Scientist: The target is a DUF5659 domain-containing protein from Clostridium, possibly just one domain of it. The binder is a nanobody.

Target sequence: MEERNEIALINRGKISWLYCHDIFEKRIELINRHGQNLFAFIFENNERLHELLLEFDKHTDLKKYNNCFKHVALAVKKKKMEEV

Starting nanobody: QVQLQESGGGLVQPGGSLRLSCAASGFTLRLYRMNWVRQAPGEGREWVSSIGSYNGNTYYADSVKGRFTIARDNVKNTLYLLMDSLKSDDTAVYYCARSLIEDLPGYGEYTSWGQGTQVTVSS

Predicted starting complex, target first:
């Protein structure tokens, strides 16, 4: 049986890092697992992608930035709910 | 053609040890999250352990933590499960399985798996 040489990612920080390096998904698939809807970004699976992901793991500053960005987004959402 | 072939199962007494092997062909094992999954008679599949592709991080189900070790040999393109302190509850057919989704360890969706190897723990 011939298998696709693909890998899926859900983490937006990792996906954004790949975008910064001009690597883009082949497609996006909606996955429903345990009652949770997830968007899986499907990429060609190769050594370059793995090298970039390993480099991303070393960037603690980018991880902190991403977490702070999420916090700001949540704060805005909460403020909007208060204005209703 | 993607193929996974498990071996190393057998009959062992409680407290014993086994090493399972999974020879992979048709793909580079290191490029995928790889998993061990087991199925006891009359039960559903149970995820046992994973090893991440690029980072090599290992993950274990609570039922096997401290007793089982997942490992891989990238030169031989082979995945291993080292099982120590075996219990009767570990009796199952063990499968190695390849994941699509890299960043959800323990998720039960697999693109490929083998035919399994039987592990029986009996006094």
């Amino acid at each position: 049986m011939e298998e696709r040489n693909e890998i899926a990612l859900i983490n937006r920080g990792k996906i954004s890092w790949l975008y910064c390096h001009d690597i883009f998904e082949k497609r996006i698939e909606l996955i429903n697992r345990h009652g949770q809807n997830l968007f899986a970004f499907i990429f060609e699976n190769n050594e370059r992608l793995h090298e970039l992901l390993l480099e991303f793991d070393k960037h603690t500053d980018l991880k902190k930035y991403n977490n702070c960005f999420k916090h700001v987004a949540l704060a805005v959402k909460k403020k909007k709910m208060e204005e209703v | 053609q993607v193929q996974l072939q498990e071996s190393g199962g057998g009959l062992v007494q409680p407290g014993g040890s086994l090493r399972l092997s999974c020879a992979a062909s048709g793909f580079t094992l290191r490029l995928y999250r790889m998993n061990w999954v087991r199925q006891a008679p009359g039960e559903g599949r149970e995820w046992v352990s994973s090893i991440g592709s690029y980072n090599g991080n290992t993950y274990y189900a609570d039922s096997v933590k401290g007793r089982f070790t997942i490992a891989r040999d990238n030169v031989k393109n082979t995945l291993y499960l080292l099982m120590d302190s075996l219990k009767s509850d570990d009796t199952a057919v063990y499968y190695c399985a390849r994941s699509l989704i890299e960043d959800l360890p323990g998720y039960g969706e697999y693109t490929s798996w083998g035919q399994g190897t039987q592990v029986t723990v009996s006094s």

What is the site like?

Colleague: It spans strands, neighboring loops and a helical patch that includes target E47, H50, L53, L54 and D57. The nanobody's CDR3 lies along target residues E6 to N11, while CDR1 and CDR2 reach the helical patch. All structures and binding changes here are computed, with no measurement to confirm them. Numbering runs sequentially along each chain, without an antibody scheme.

Scientist: What happens with L100D and E102D, both in CDR3?

Colleague: The predicted effect is strongly negative. Binder L100 rests against target E6, I7 and A8, binder E102 against target I7 and L9, and both hydrogen-bond to target A8, backbone to backbone. The variant has no reliable pose. Short, charged aspartates probably suit this largely nonpolar strand poorly, though this step cannot separate the swaps.

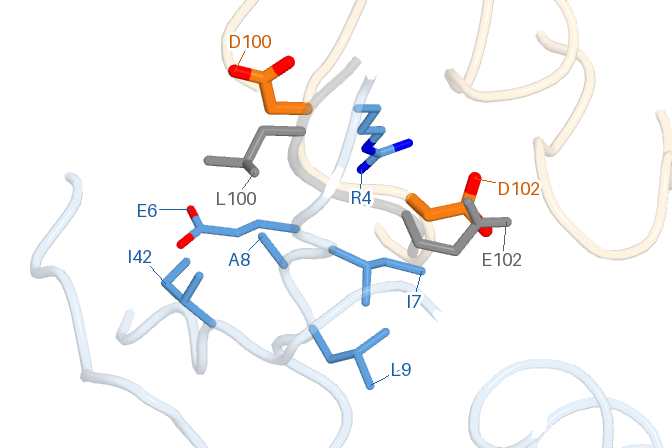
L100D and E102D near target I7, A8 and L9, with old side chains gray, new ones orange and target residues blue. Throughout, dashed lines are the polar contacts of just the one model drawn; some don't hold up in repeat predictions, and the text doesn't count them.

Scientist: And R98I with L100W, in the same loop?

Colleague: That pair has a large negative predicted effect. Binder R98 forms a salt bridge with target E3, which isoleucine cannot do, and tryptophan may be too bulky for leucine's place on the strand. With no dependable placement for the variant, both explanations are inferences.

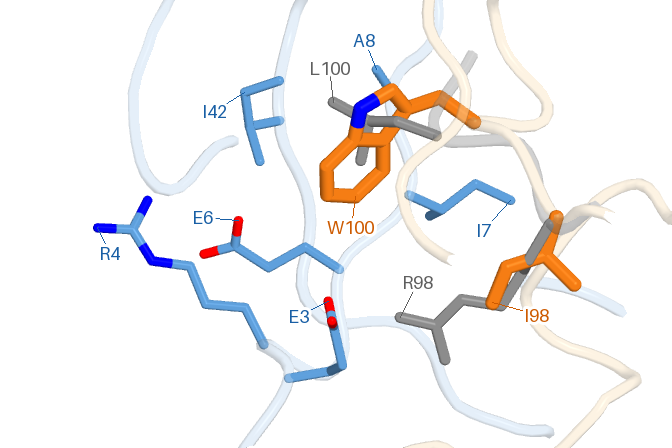
R98I and L100W, laid onto the earlier design's pose, near target E3, E6, I7 and A8.

Scientist: What about Y32S in CDR1 with S53N in CDR2?

Colleague: The prediction is strongly negative. Binder Y32 hydrogen-bonds to target N5, while binder S53 only grazes target I7 and H50. Serine may fall short of that bond, or asparagine may crowd its neighbors, but the new pose is too uncertain to tell.

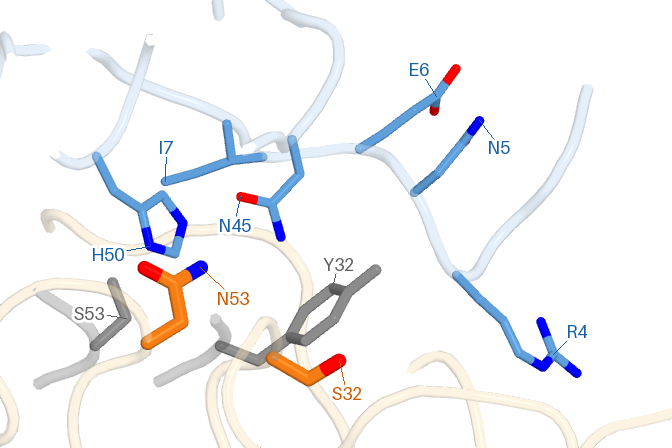
Y32S and S53N with target N5, I7, N45 and H50.

Scientist: Suppose G52S in CDR2 goes with I101F in CDR3.

Colleague: The predicted effect is negative. Binder G52 has no consistent target contact, and binder I101 sits against target A8. The variant cannot be placed confidently. Losing glycine could alter the loop's shape, or the phenylalanine ring could be too large beside the strand.

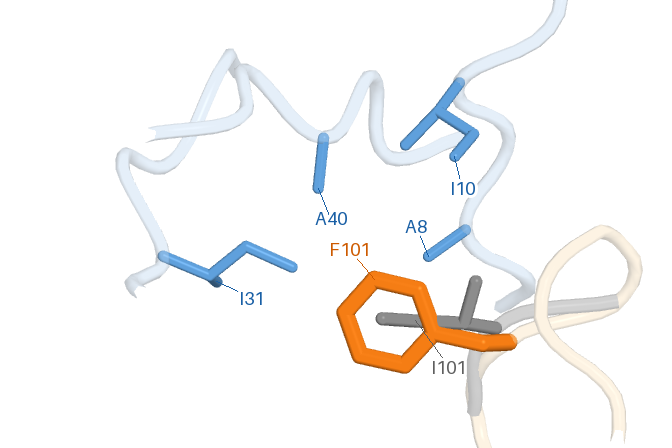
I101F with target A8, I10, I31 and A40.

Scientist: How does Y32W fare alone in CDR1?

Colleague: It comes out negative in the prediction. Tryptophan stays aromatic but is larger and lacks tyrosine's hydroxyl, so it may not reproduce the hydrogen bond to target N5. No trustworthy pose is available to check that.

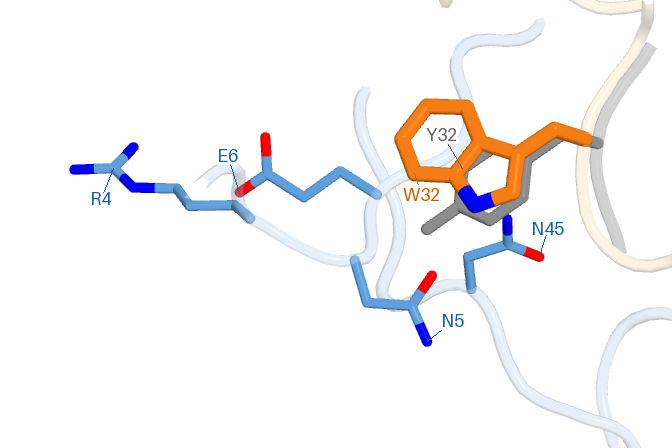
Y32W with target R4, N5, E6 and N45.

Scientist: And E102D by itself?

Colleague: Its predicted effect is strongly negative. Aspartate keeps the charge but is one methylene shorter, and the pose becomes unreliable. I infer that glutamate's longer carbon chain matters for lying against target I7 and L9 while holding the charge clear of them.

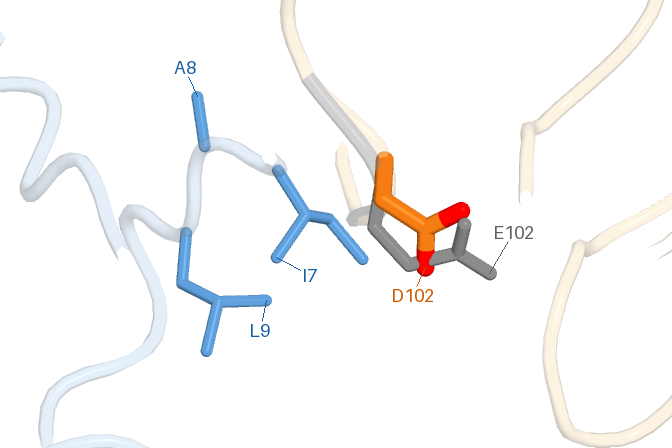
E102D beside target I7, A8 and L9.

Scientist: What does G106E in CDR3 do?

Colleague: The predicted effect is positive, and this variant replaces the starting design as the current lead. Neither glycine nor glutamate touches the target consistently in this comparison, so the contacts don't explain the gain. Replacing glycine might restrict the loop's flexibility, but that is conjecture.

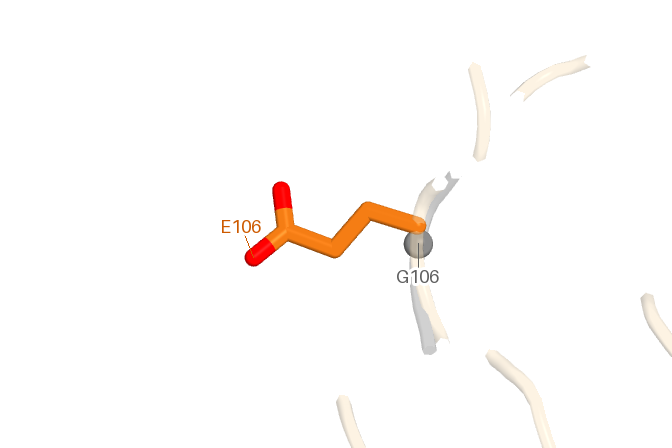
G106E, with no target residue close enough to be drawn.

Scientist: On that lead, what about L100D alone?

Colleague: A large negative effect is predicted. Leucine's nonpolar surface against target E6, I7 and A8 gives way to a carboxylate, and no reliable pose remains. Burying a charge near acidic target E6 is probably costly. This swap does harm even without E102D.

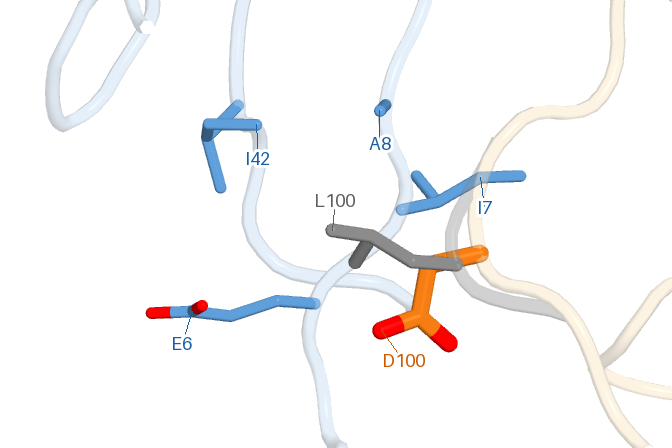
L100D with target E6, I7, A8 and I42.

Scientist: What follows from Y32G in CDR1?

Colleague: The predicted effect is negative. The hydrogen bond to target N5 disappears, and glycine merely brushes target N45. Binder E106 gains a salt bridge to target R33, evidently not enough to compensate. Together with the serine and tryptophan variants, this suggests that tyrosine's particular reach and chemistry suit the position.

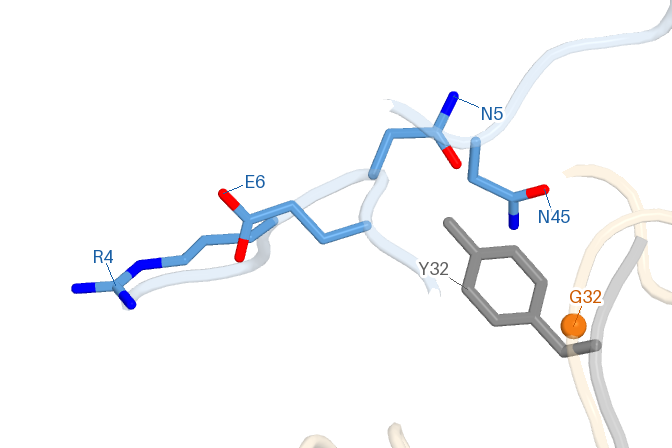
Y32G with target R4, N5, E6 and N45.

Scientist: How about L31M in CDR1 with I101V in CDR3?

Colleague: Together they have a positive predicted effect, so both join G106E in the current lead. Binder L31 has backbone hydrogen bonds with target N45 and H50 and leans on that histidine. Methionine keeps only the first bond but spreads across target N45, N46, E47 and H50. Binder I101 touches target A8 and I10 in the previous lead, whereas valine touches only the alanine. Flexible, unbranched methionine may follow the surface better, but neither swap can take the credit alone.

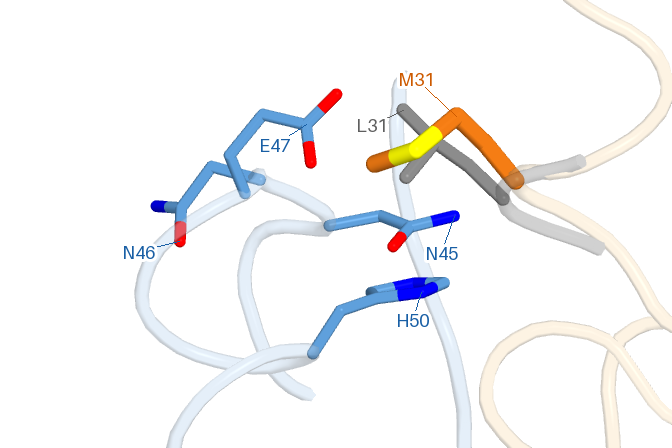
L31M with target N45, N46, E47 and H50.

Scientist: Then M31F in CDR1 with N55D in CDR2?

Colleague: Here the prediction is strongly negative. Phenylalanine has backbone hydrogen bonds with target N45 and H50, but its packing narrows to target E47 and H50. Binder N55 just skims target D57, and aspartate there brings two negative charges together. Repulsion, lost packing or both may outweigh a new contact between binder V101 and target I10.

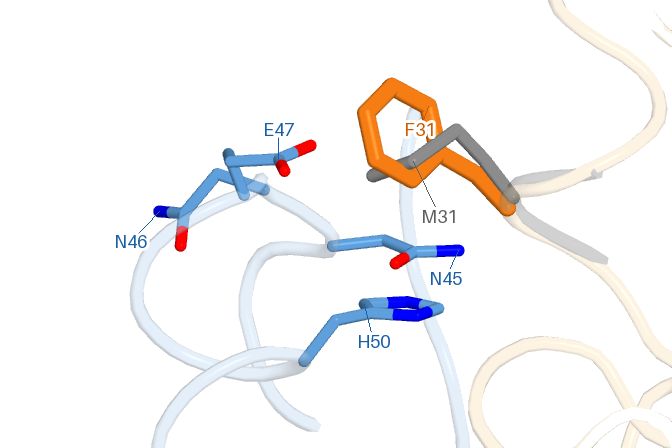
M31F with target N45, N46, E47 and H50.

Scientist: What do V101Y and L104E do in CDR3?

Colleague: Their predicted effect is strongly negative. Binder V101 lies against target A8, and binder L104 against target I10 and R33. The variant's pose is unresolved. Tyrosine may crowd the strand, as phenylalanine may have done, while glutamate would cover an isoleucine poorly, even with an arginine nearby.

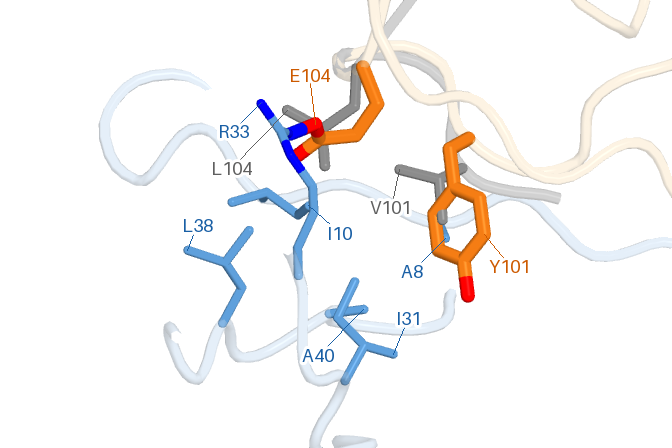
V101Y and L104E near target A8, I10 and R33.

Scientist: And E102S, also in CDR3?

Colleague: It has a large negative predicted effect. Serine retains the backbone bond to target A8 and contact with target I7, but no longer reaches target L9. Farther away, binder M31 loses its packing against target H50, and binder Y54 loses its hydrogen bond to target K14 and contact with target L53. As with aspartate, a shorter side chain seems insufficient, perhaps letting the whole nanobody shift.

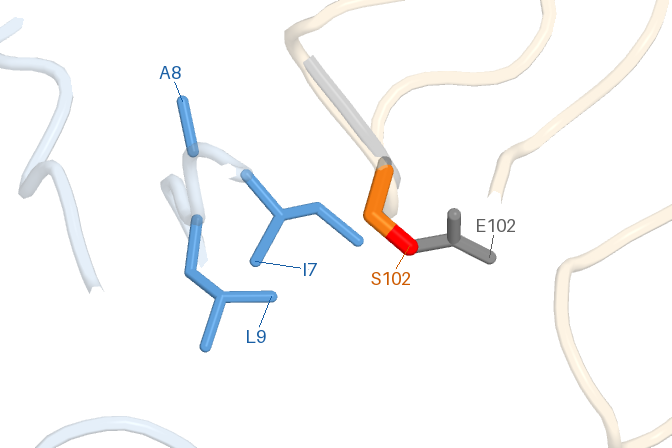
E102S beside target I7, A8 and L9.

Scientist: What about R30W in CDR1 with Y54N in CDR2?

Colleague: The effect is predicted to be negative. Binder position 30 trades a salt bridge with target E47 for packing against target H50. Binder Y54 hydrogen-bonds to target K14 and covers target H50, L53, L54 and D57, whereas asparagine bonds to target H50 and covers only that residue and target L54. Binder Y32 and V101 gain contacts with target N45 and I10, respectively, but binder R98 loses its bridge to target E3. The added packing probably cannot repay the lost charge pairs and tyrosine coverage.

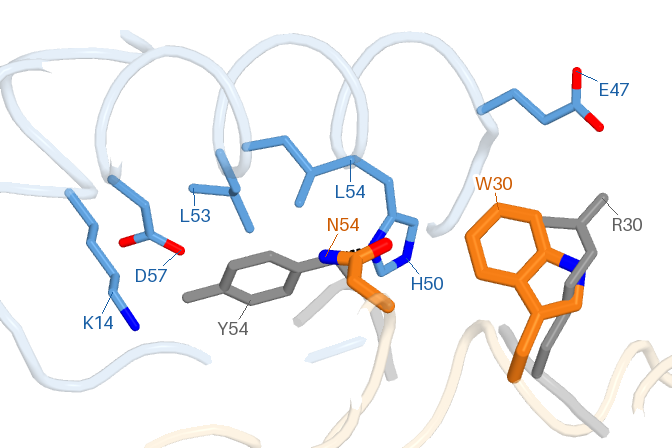
R30W and Y54N with target K14, E47, H50, L53, L54 and D57.

Scientist: How does Y54R in CDR2 fare with L104E in CDR3?

Colleague: Strongly negative, according to the prediction. Both swaps put charges where the current lead covers nonpolar residues, target L53 and L54 for the tyrosine and target I10 for the leucine. Arginine might also repel target K14. No convincing pose emerges, and the swaps' contributions cannot be separated.

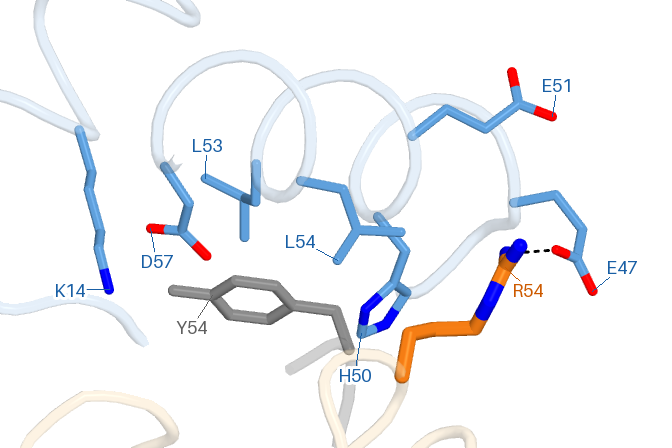
Y54R near target K14, H50, L53, L54 and D57.

Scientist: And Y107L in CDR3?

Colleague: The predicted effect is negative. Tyrosine lies against target I31 and R33, while leucine meets target R33 and L38. Binder V101 picks up target I10 and binder E109 picks up target I31, but binder L100 loses target E6 and I7, and binder L104 loses target R33. The ring may help seat the whole loop.

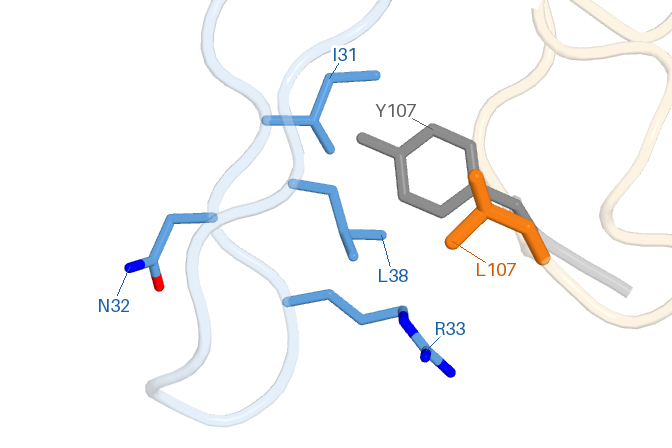
Y107L with target I31, N32, R33 and L38.

Scientist: Which design is best overall?

Colleague: The one carrying L31M, I101V and G106E. Its predicted binding is far better than the starting design's, and its modelled interface, which is moderately confident, includes the salt bridge from binder E106 to target R33.

Final nanobody: QVQLQESGGGLVQPGGSLRLSCAASGFTLRMYRMNWVRQAPGEGREWVSSIGSYNGNTYYADSVKGRFTIARDNVKNTLYLLMDSLKSDDTAVYYCARSLVEDLPEYGEYTSWGQGTQVTVSS

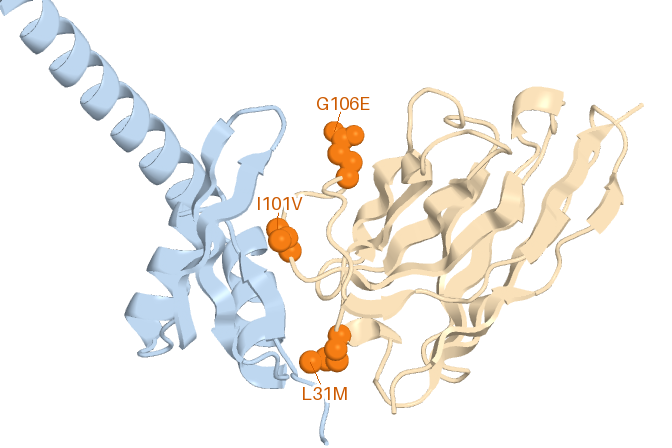
The final complex, with the target pale blue, the binder pale orange and side chains that differ from the start as orange spheres.

Scientist: So what does this target want from a binder?

Colleague: The predictions favor a CDR3 that pairs its backbone with target A8 and covers the surrounding nonpolar residues. On the binder, that means leucine at 100, glutamate's length at 102, an aromatic ring at 107 and glutamate over glycine at 106. Paired swaps also suggest aliphatic side chains at 101 and 104. Binder D103 hydrogen-bonds to the backbone of target I10 and N11, though no swap tests it.

Elsewhere on the binder, they favor tyrosine at 32 and, on the evidence of paired swaps, methionine at 31, tyrosine at 54, and arginines at 30 and 98 facing target E47 and E3. They disfavor aspartate at 100 and shorter side chains at 102, and probably also bulky rings at 101, charges at 54 or 104, and an acid beside target D57.